Fitting an antibody to the loops and helix of a BRCT domain

A protein surface made of charged side chains, exposed backbone and scattered hydrophobic spots is an awkward thing to bind. Each polar group a binder covers gives up water and needs a well-placed partner in return. That is the problem posed by this site on a BRCT domain-containing protein from Streptosporangiaceae, and the binder here is an antibody Fv.

The target sequence: MRRFELQPGDQVVFTGEMDDDREVWEGRARQAGYLPHPNVTKKVRLVVAADPDSLSGKARKARAYGIPIVTPHAFVGMLG

The starting antibody: VH: EVQLVESGGGLVQPGGSLRLSCAASGLTISLYAMSWVRQAPGKGLEWVSVFFGGNITKNADSVKGRFTISRDNSKNTLYLQMNSLRAEDTAVYYCARDDSSRPTLVWGQGTTVTVSS VL: DIQMTQSPSSLSASVGDRVTITCRASQSIDNDLNWYQQKPGKAPKLLIYAASKLGSGVPSRFSGSGSGTDFTLTISSLQPEDFAIYYCQEAYDRRSGLTFGPGTKVDIK

In silico complex, binder last:
């Protein structure tokens, strides 16, 4: 199993309702050098979902493309 | 109300330098990617440079090595340092919030740069 | 590098007409395509993002469709205030930079 790492400039998608405003979450990603993106495409490296088991369109596309889905808590741990 | 105000444009000779500023209000620019886009007289839009965050930047090939985008978060201001200017750099330069995740893009009114001998 | 083309380069239409503008990318950009409107002497304004989603405050007569390489902007009933130049723009690989199409000028008869 390949070890997952985000690199500067990688695109991330946020989906689902979270405890902070989306703008704040996206700002955290940008401060770490990642690029928030509005839609799941094959260039997206990570989806951050309030519910990783969601049946939303974004979550389904992420699973179809093999893109990792993590919780907001797990994402915060990746910002280190 | 979000507002972006560009300044620093003017007339400059070929080979000269100029620094553009984009002062933001109603928007904390450190939360967004910020771009410069230019438009030569009678021509289309041309992306010039972007500041993504985390000190990650990208220039278009046409300005690579000559232009440097930067940001001062304490002043909430974006800059474009333009060196070795050429006649083809003549354009209106727009500052823009380049936030593709929340596409409520805001463009400034532009500042005009004229490169002429 | 992604290159964008637009068709037609210009058109004239009457108030009330349905107007269709196309944009083509040199490689697939999924649905990472934006449409902008620019009026003379003004900065561009976002109309459509993610190929089909309406920007804030944009009238419902504007719509976008397409994915992959072929995209369409439609104005269902042209209004006098829609005289402008319309640009498409790809946002697929942000690390590679962004590319605007050459523009389509819409004149009102």
């Amino acid at each position: 199993m390949r070890r997952f790492e985000l690199q500067p400039g990688d695109q991330v998608v946020f989906t689902g309702e979270m405890d902070d405003d989306r703008e704040v979450w996206e700002g955290r990603a940008r401060q770490a050098g990642y690029l928030p993106h509005p839609n799941v495409t094959k260039k997206v490296r990570l989806v951050v979902a309030a519910d990783p088991d969601s049946l939303s369109g974004k979550a389904r596309k992420a699973r179809a493309y093999g893109i990792p889905i993590v919780t907001p808590h797990a994402f915060v741990g990746m910002l280190g | 109300e979000v507002q972006l105000v560009e300044s620093g444009g003017g007339l400059v000779q070929p080979g000269g330098s100029l620094r553009l500023s984009c002062a933001a209000s109603g928007l904390t620019i450190s939360l967004y990617a910020m771009s410069w886009v230019r438009q030569a007289p009678g021509k289309g839009l041309e992306w010039v440079s972007v500041f993504f965050g985390g000190n990650i930047t990208k220039n278009a090939d046409s300005v690579k090595g000559r232009f440097t985008i930067s940001r001062d978060n304490s002043k909430n201001t974006l800059y474009l340092q333009m060196n070795s200017l050429r006649a083809e750099d003549t354009a209106v330069y727009y500052c823009a919030r380049d936030d593709s995740s929340r596409p409520t893009l805001v463009w400034g009114q532009g500042t005009t740069v004229t490169v002429s001998s | 590098d992604i290159q964008m083309t637009q068709s037609p380069s210009s058109l004239s239409a009457s108030v009330g007409d349905r107007v269709t503008i196309t944009c083509r990318a040199s490689q697939s950009i999924d649905n990472d395509l934006n449409w902008y409107q620019q009026k003379p002497g003004k900065a561009p304004k976002l109309l459509i993002y993610a190929a089909s989603k309406l920007g804030s405050g944009v009238p419902s007569r504007f719509s976008g469709s397409g994915s992959g390489t072929d995209f369409t902007l439609t104005i269902s009933s042209l209004q006098p205030e829609d005289f402008a130049i319309y640009y498409c723009q790809e946002a697929y690989d942000r690390r590679s930079g962004l590319t605007f199409g050459p523009g389509t000028k819409v004149d009102i008869k």

Antibody residues carry the label HC or LC, for heavy or light chain, and are numbered sequentially along each chain. Unlabeled residues belong to the target. All structures and effects described here are model predictions, and none has been checked by experiment.

At the outset, the HC meets a helix bearing Glu23, Gly27 and Arg30, along with Pro8 and Leu35 in neighboring loops. The LC covers Pro8 through Gln11 and the loop from Leu35 to Lys43. Each mutant is built on the current lead and compared with it.

The first mutant, HC P103A, is predicted to boost binding. The proline in CDR-H3 has no consistent contact with the target, whereas the alanine rests against Pro38. LC Asp32 also picks up a hydrogen bond to Asn39. Removing the proline ring may let the loop settle closer, with a methyl group supplying the nonpolar touch that suits Pro38. This becomes the current lead.

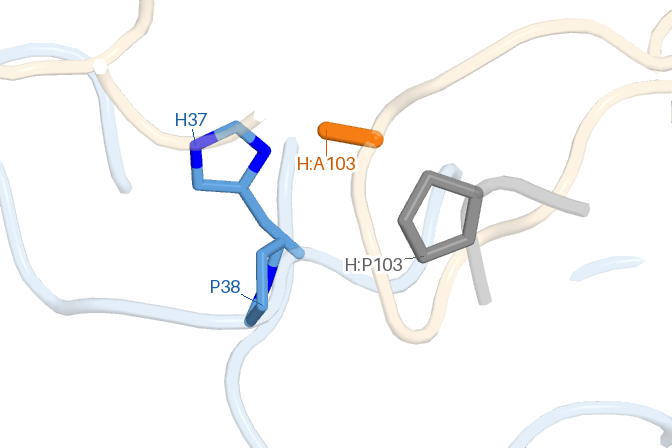
HC P103A near the target's His37 and Pro38, with the old binder overlaid on the new pose, the old side chain in gray, the new one in orange and target residues in blue. In every panel, a dashed line is a polar contact in that particular model; the text counts only contacts that most of the models share.

HC L31S leaves predicted binding about the same. Leucine and serine both hydrogen-bond to Arg30 through their backbone, which probably explains why the side chain matters little. LC Arg95 gains contact with Gln7, to no evident benefit, and the leucine stays.

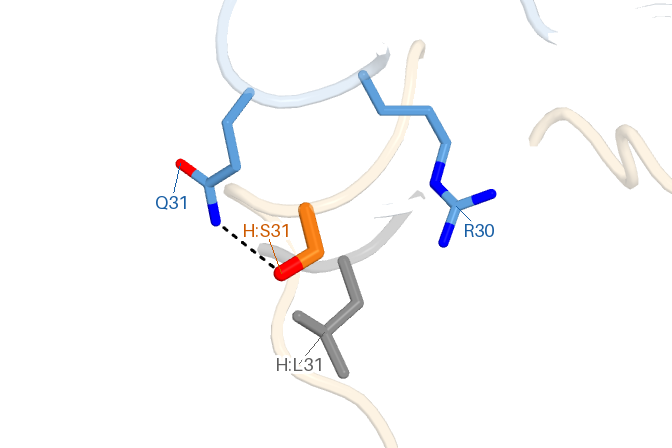
HC L31S beside the target's Arg30 and Gln31.

LC D30E comes out ahead in the prediction. The aspartate in CDR-L1 only lies against Thr41. Glutamate keeps that contact, hydrogen-bonds to the backbone of Lys42, and reaches Tyr65 for both packing and a hydrogen bond. LC Arg95 also touches Gln7. Since the charge is unchanged, the likely advantage is the extra methylene, which brings the carboxylate within range of its partners. The mutation joins the current lead.

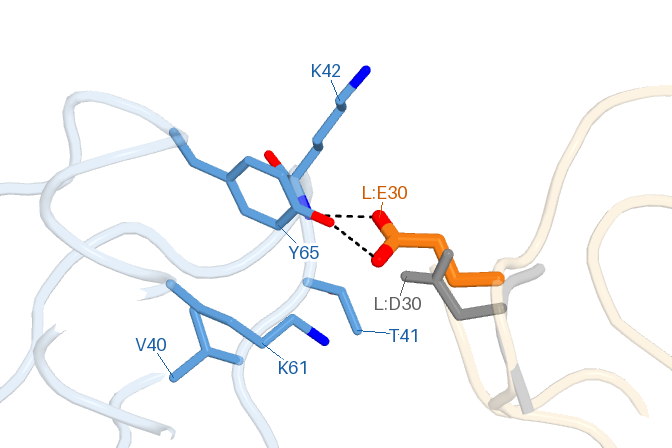
LC D30E with the target's Thr41, Lys42 and Tyr65.

HC A33L is expected to hurt badly. The alanine in CDR-H1 just grazes Arg30 and Leu35, and the leucine presses against Leu35. Pairing leucines looks attractive, so the contacts alone do not explain the result. There may be too little room for a branched side chain, and the alanine is kept.

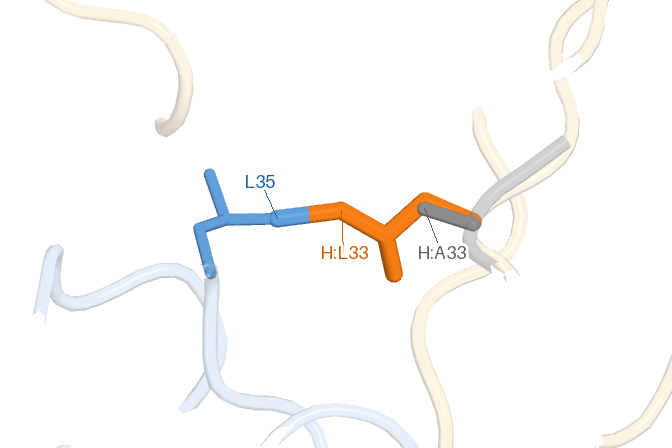
HC A33L next to the target's Leu35.

Together, HC Y32P and LC D32E are computed to be favorable. In the current lead HC Tyr32 leans on Arg30, which the proline scarcely reaches. LC Glu32 preserves the aspartate's hydrogen bonds to His37 and Asn39 and adds packing on Thr41. Elsewhere, HC Ser100 gains a hydrogen bond to Glu26, while HC Leu31 loses its backbone bond to Arg30. A longer acid and a reshaped CDR-H1 could each contribute, so the credit cannot be divided. Both are carried forward.

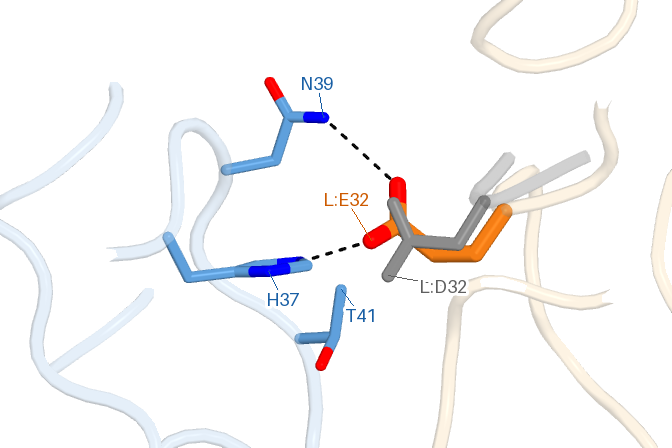
LC D32E among the target's His37, Asn39 and Thr41.

With HC S30N, the prediction hardly moves. Serine and asparagine each sit against Gly27, where the lack of a side chain leaves the helix surface open, and the amide finds no hydrogen-bond partner. A new bond from LC Arg95 to Gln7 brings no clear gain. The current lead stands.

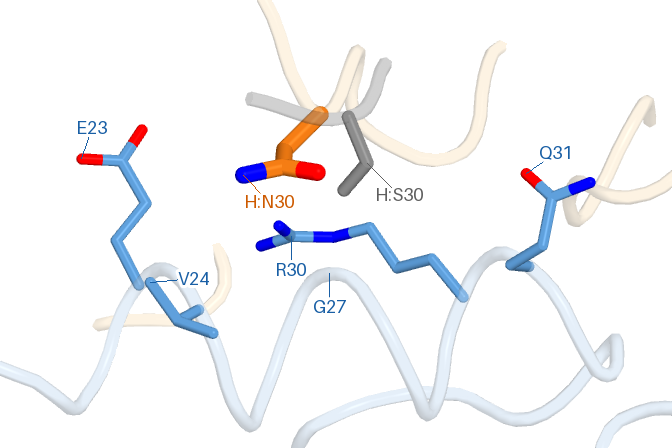
HC S30N facing the target helix around Val24, Gly27 and Gln31.

The combination of HC S100W and HC S101L is predicted to destabilize the complex severely. HC Ser100 hydrogen-bonds to Glu26 and Arg30 while resting on Pro36. Tryptophan lies against all of these and still bonds to Glu26, but the bond to Arg30 is gone. HC residue 101 only brushes Pro38, whether serine or leucine. Crowding a polar spot is a plausible cause, though either mutation could be responsible. Neither is retained.

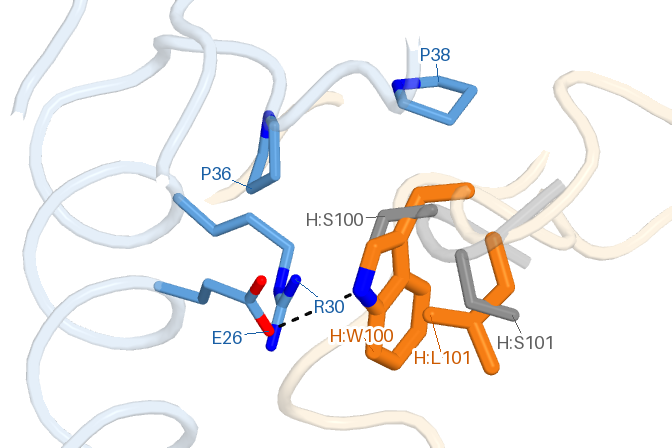
HC S100W and HC S101L with the target's Glu26, Arg30, Pro36 and Pro38.

HC G53S falls far behind in the prediction. The glycine in CDR-H2 makes only glancing contact with Arg30, Gln31 and Gly33, at the end of the helix. With serine, the model cannot place the antibody reliably, so there are no new contacts to interpret. Glycine may be needed for a close approach or for a backbone shape that other residues adopt poorly, and it remains.

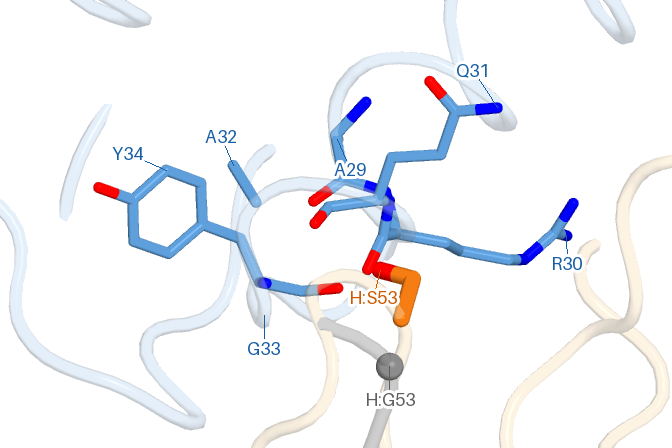
HC G53S overlaid on the earlier design's pose, near the target's Arg30, Gln31 and Gly33.

Pairing HC S30Y with HC F52L is computed to be roughly neutral. The tyrosine extends the serine's contact with Gly27 to include Val24. The leucine keeps the phenylalanine's contacts with Gly33 and Leu35 but no longer reaches Gly9. A gain may offset a loss, or both changes may be minor. The current lead is unchanged.

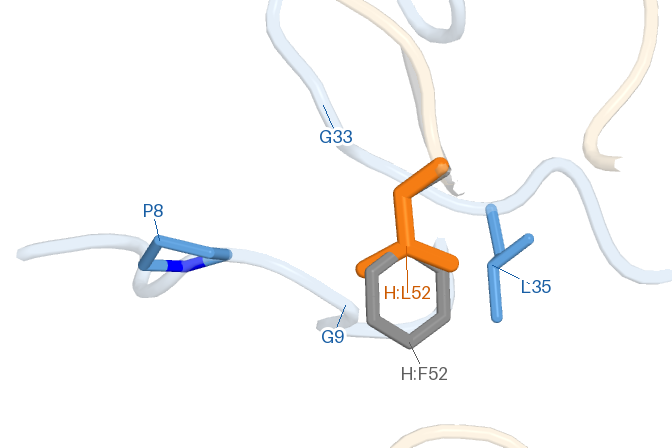
HC F52L with the target's Pro8, Gly9, Gly33 and Leu35.

LC E30D with LC E32D, which restores both original aspartates, is predicted to diminish binding. LC Asp30 still touches Thr41 but loses the bond to the Lys42 backbone. LC Asp32 holds on to His37 and Asn39 but gives up Thr41. A new contact between HC Leu31 and Gln31 does not compensate. This agrees with the earlier result for LC D30E alone and suggests that reach matters along this loop, though it does not isolate LC position 32. Both glutamates stay.

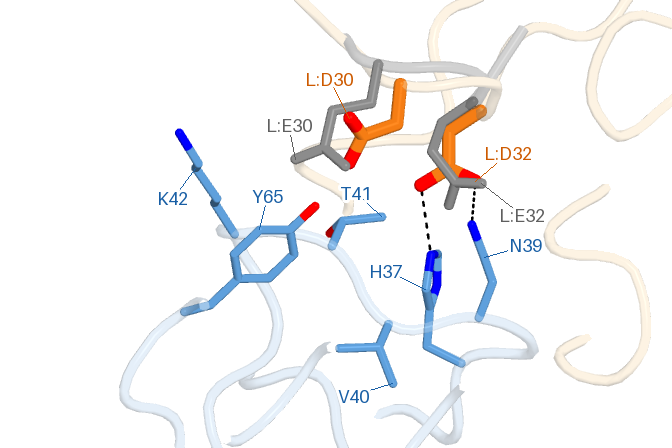
LC E30D and LC E32D along the target's His37, Asn39, Thr41 and Lys42.

LC R94T is computed to be strongly unfavorable. This CDR-L3 arginine lies across Gln11 and Leu35, hydrogen-bonds to His37 and the Pro36 backbone, and uses its own backbone to bond with Gln11. Threonine replaces all this with a bond to the Gly9 backbone. LC Arg95 adds contacts with Gln7 and Asp10 but loses its bond to the Pro8 backbone, and the bonds from LC Tyr92 to Gln11 and HC Ser100 to Glu26 disappear. The interface appears to shift when the arginine's network is removed, and the mutation is dropped.

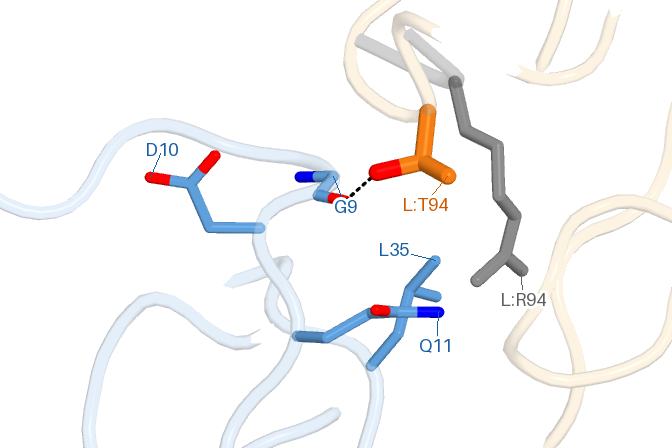
LC R94T with the target's Gly9, Asp10, Gln11 and Leu35, the old binder overlaid on the new pose.

LC E32K is predicted to diminish binding sharply. The glutamate hydrogen-bonds to His37 and Asn39 and packs against Thr41, while the lysine mutant yields no trustworthy binding geometry. Lysine cannot accept hydrogen bonds as a carboxylate does, and it brings positive charge toward a loop that already carries Lys42 and Lys43. Either could account for the result. The glutamate is kept.

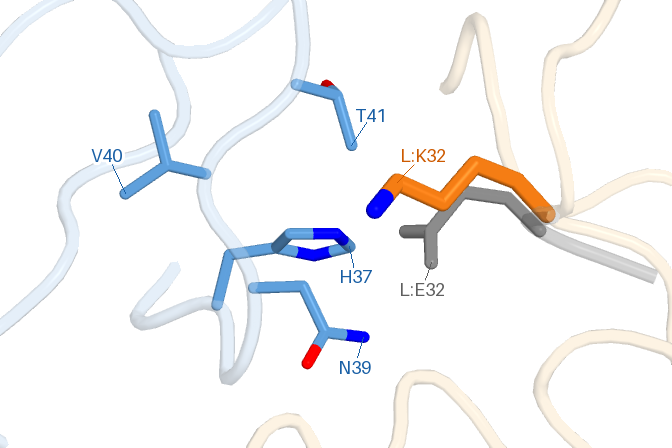
LC E32K overlaid on the earlier design's pose, beside the target's His37, Asn39 and Thr41.

LC R94F is expected to hurt a great deal. Phenylalanine retains the arginine's contact with Leu35 but none of its hydrogen bonds to Gln11, Pro36 or His37, and HC Phe52 slips off Gly33. Hydrophobic contact alone seems unable to make up for the polar network, so the current lead holds.

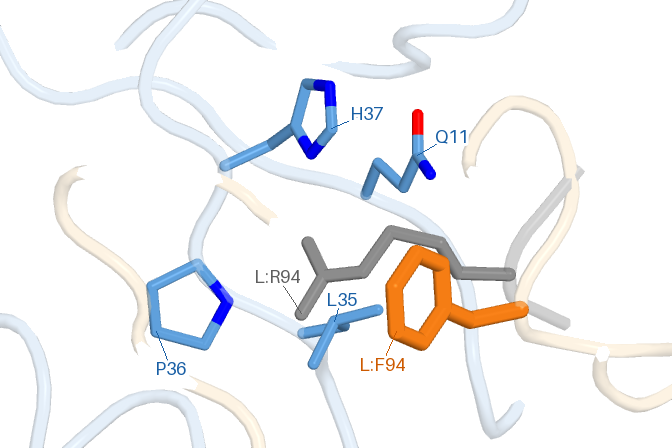
LC R94F among the target's Gln11, Leu35, Pro36 and His37.

LC R94Y is predicted to destabilize the complex greatly. Its hydroxyl could in principle donate a hydrogen bond, yet the tyrosine only packs against Leu35, and HC Phe52 again loses Gly33. A rigid ring probably cannot steer its donor to where the flexible arginine reaches. This mutant is also set aside.

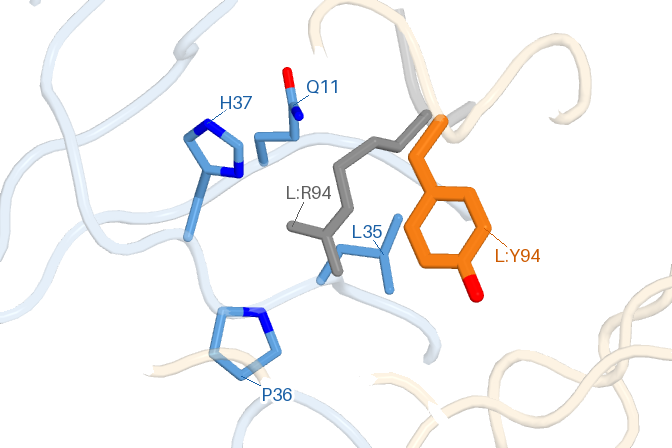
LC R94Y with the target's Gln11, Leu35, Pro36 and His37.

HC T28S plus LC Y92W comes out behind in the prediction. The threonine's faint contact with Glu23 vanishes with serine. Tryptophan reproduces the tyrosine's packing on Thr41 and Lys43 and its backbone bond to Gln11, but nearby LC Arg95 loses its bond to the Pro8 backbone. The larger ring might nudge CDR-L3, although the blame cannot be assigned to either mutation. Neither is adopted.

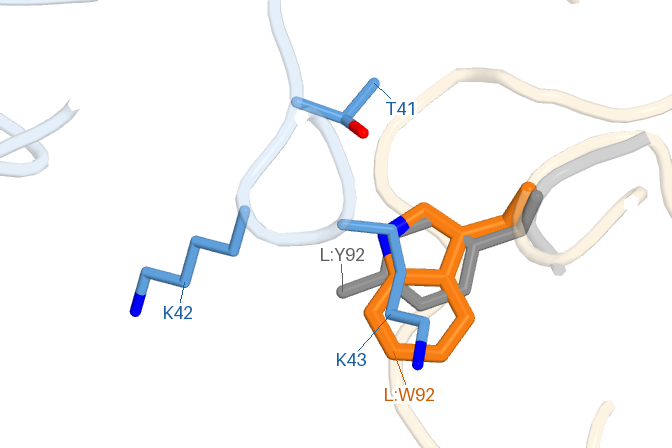
LC Y92W against the target's Thr41, Lys42 and Lys43.

HC S100G together with LC E32L is computed to be highly unfavorable, and the model finds no dependable arrangement of the complex. Glycine lacks the hydroxyl that bonds with Glu26 and Arg30, and leucine lacks the carboxylate that engages His37 and Asn39. Either loss could be decisive, so the current lead keeps both polar side chains.

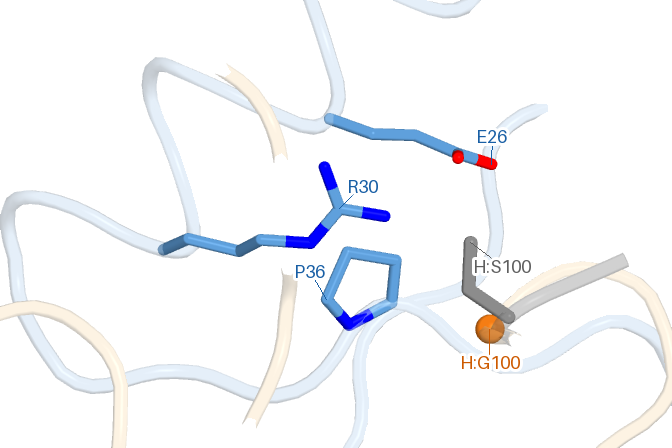
HC S100G overlaid on the earlier design's pose, near the target's Glu26, Arg30 and Pro36.

LC R94K is expected to hurt substantially. Lysine preserves the positive charge, but it only skims Gln11 and Leu35 and forms none of the arginine's hydrogen bonds. HC Phe52 loses Gly33 once more. Taken with the threonine and aromatic mutants, this suggests that the site depends on arginine's combination of length and a flat, hydrogen-bond-rich guanidinium group. The arginine stays.

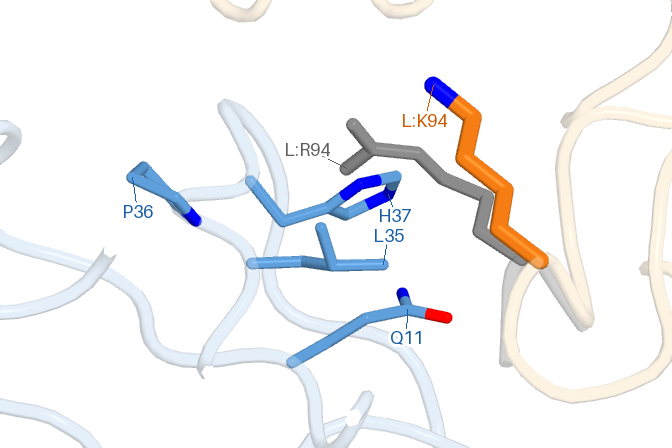
LC R94K near the target's Gln11, Leu35, Pro36 and His37.

The best design overall carries HC Y32P, HC P103A, LC D30E and LC D32E. It comes out far ahead of the starting antibody in the prediction, and its interface is modeled with confidence.

Its sequence: VH: EVQLVESGGGLVQPGGSLRLSCAASGLTISLPAMSWVRQAPGKGLEWVSVFFGGNITKNADSVKGRFTISRDNSKNTLYLQMNSLRAEDTAVYYCARDDSSRATLVWGQGTTVTVSS VL: DIQMTQSPSSLSASVGDRVTITCRASQSIENELNWYQQKPGKAPKLLIYAASKLGSGVPSRFSGSGSGTDFTLTISSLQPEDFAIYYCQEAYDRRSGLTFGPGTKVDIK

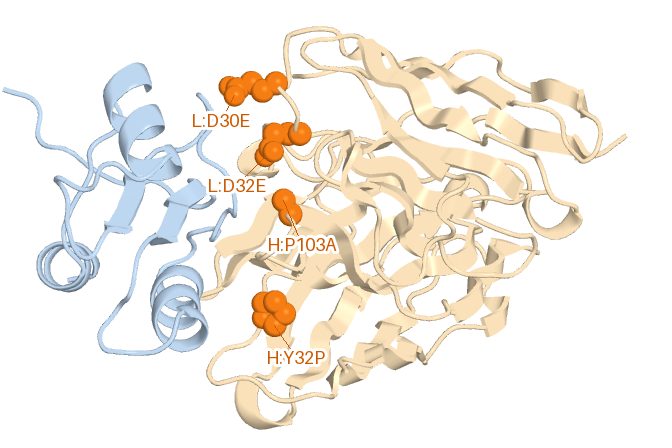
The final complex, with the target in pale blue, the antibody in pale orange and the side chains that differ from the start as orange spheres.

For this target, the predictions favor a binder that satisfies the loop from Leu35 to Lys43 with side chains of the proper reach. They call for arginine at LC 94, spanning Gln11, Leu35, Pro36 and His37. They favor glutamate at LC 30 for the Lys42 backbone and an acid at LC 32 for His37 and Asn39, with glutamate there also covering Thr41. Around this core, LC Tyr92 and LC Asp93 lie against Lys43, and LC Arg95 forms a salt bridge with Asp10.

On the HC, the predictions favor small residues close to the target: alanine at 33, glycine at 53, alanine at 103 against Pro38, and probably serine at 100 between Glu26 and Arg30. HC Phe52 and HC Ile56 provide hydrophobic cover around Pro8, Gly33 and Leu35, while HC positions 30 and 31 appear tolerant. The changes to avoid are added bulk at HC 33 or 53, large hydrophobic residues at HC 100 and 101 together, a positive charge at LC 32, and replacement of LC Arg94, even by lysine.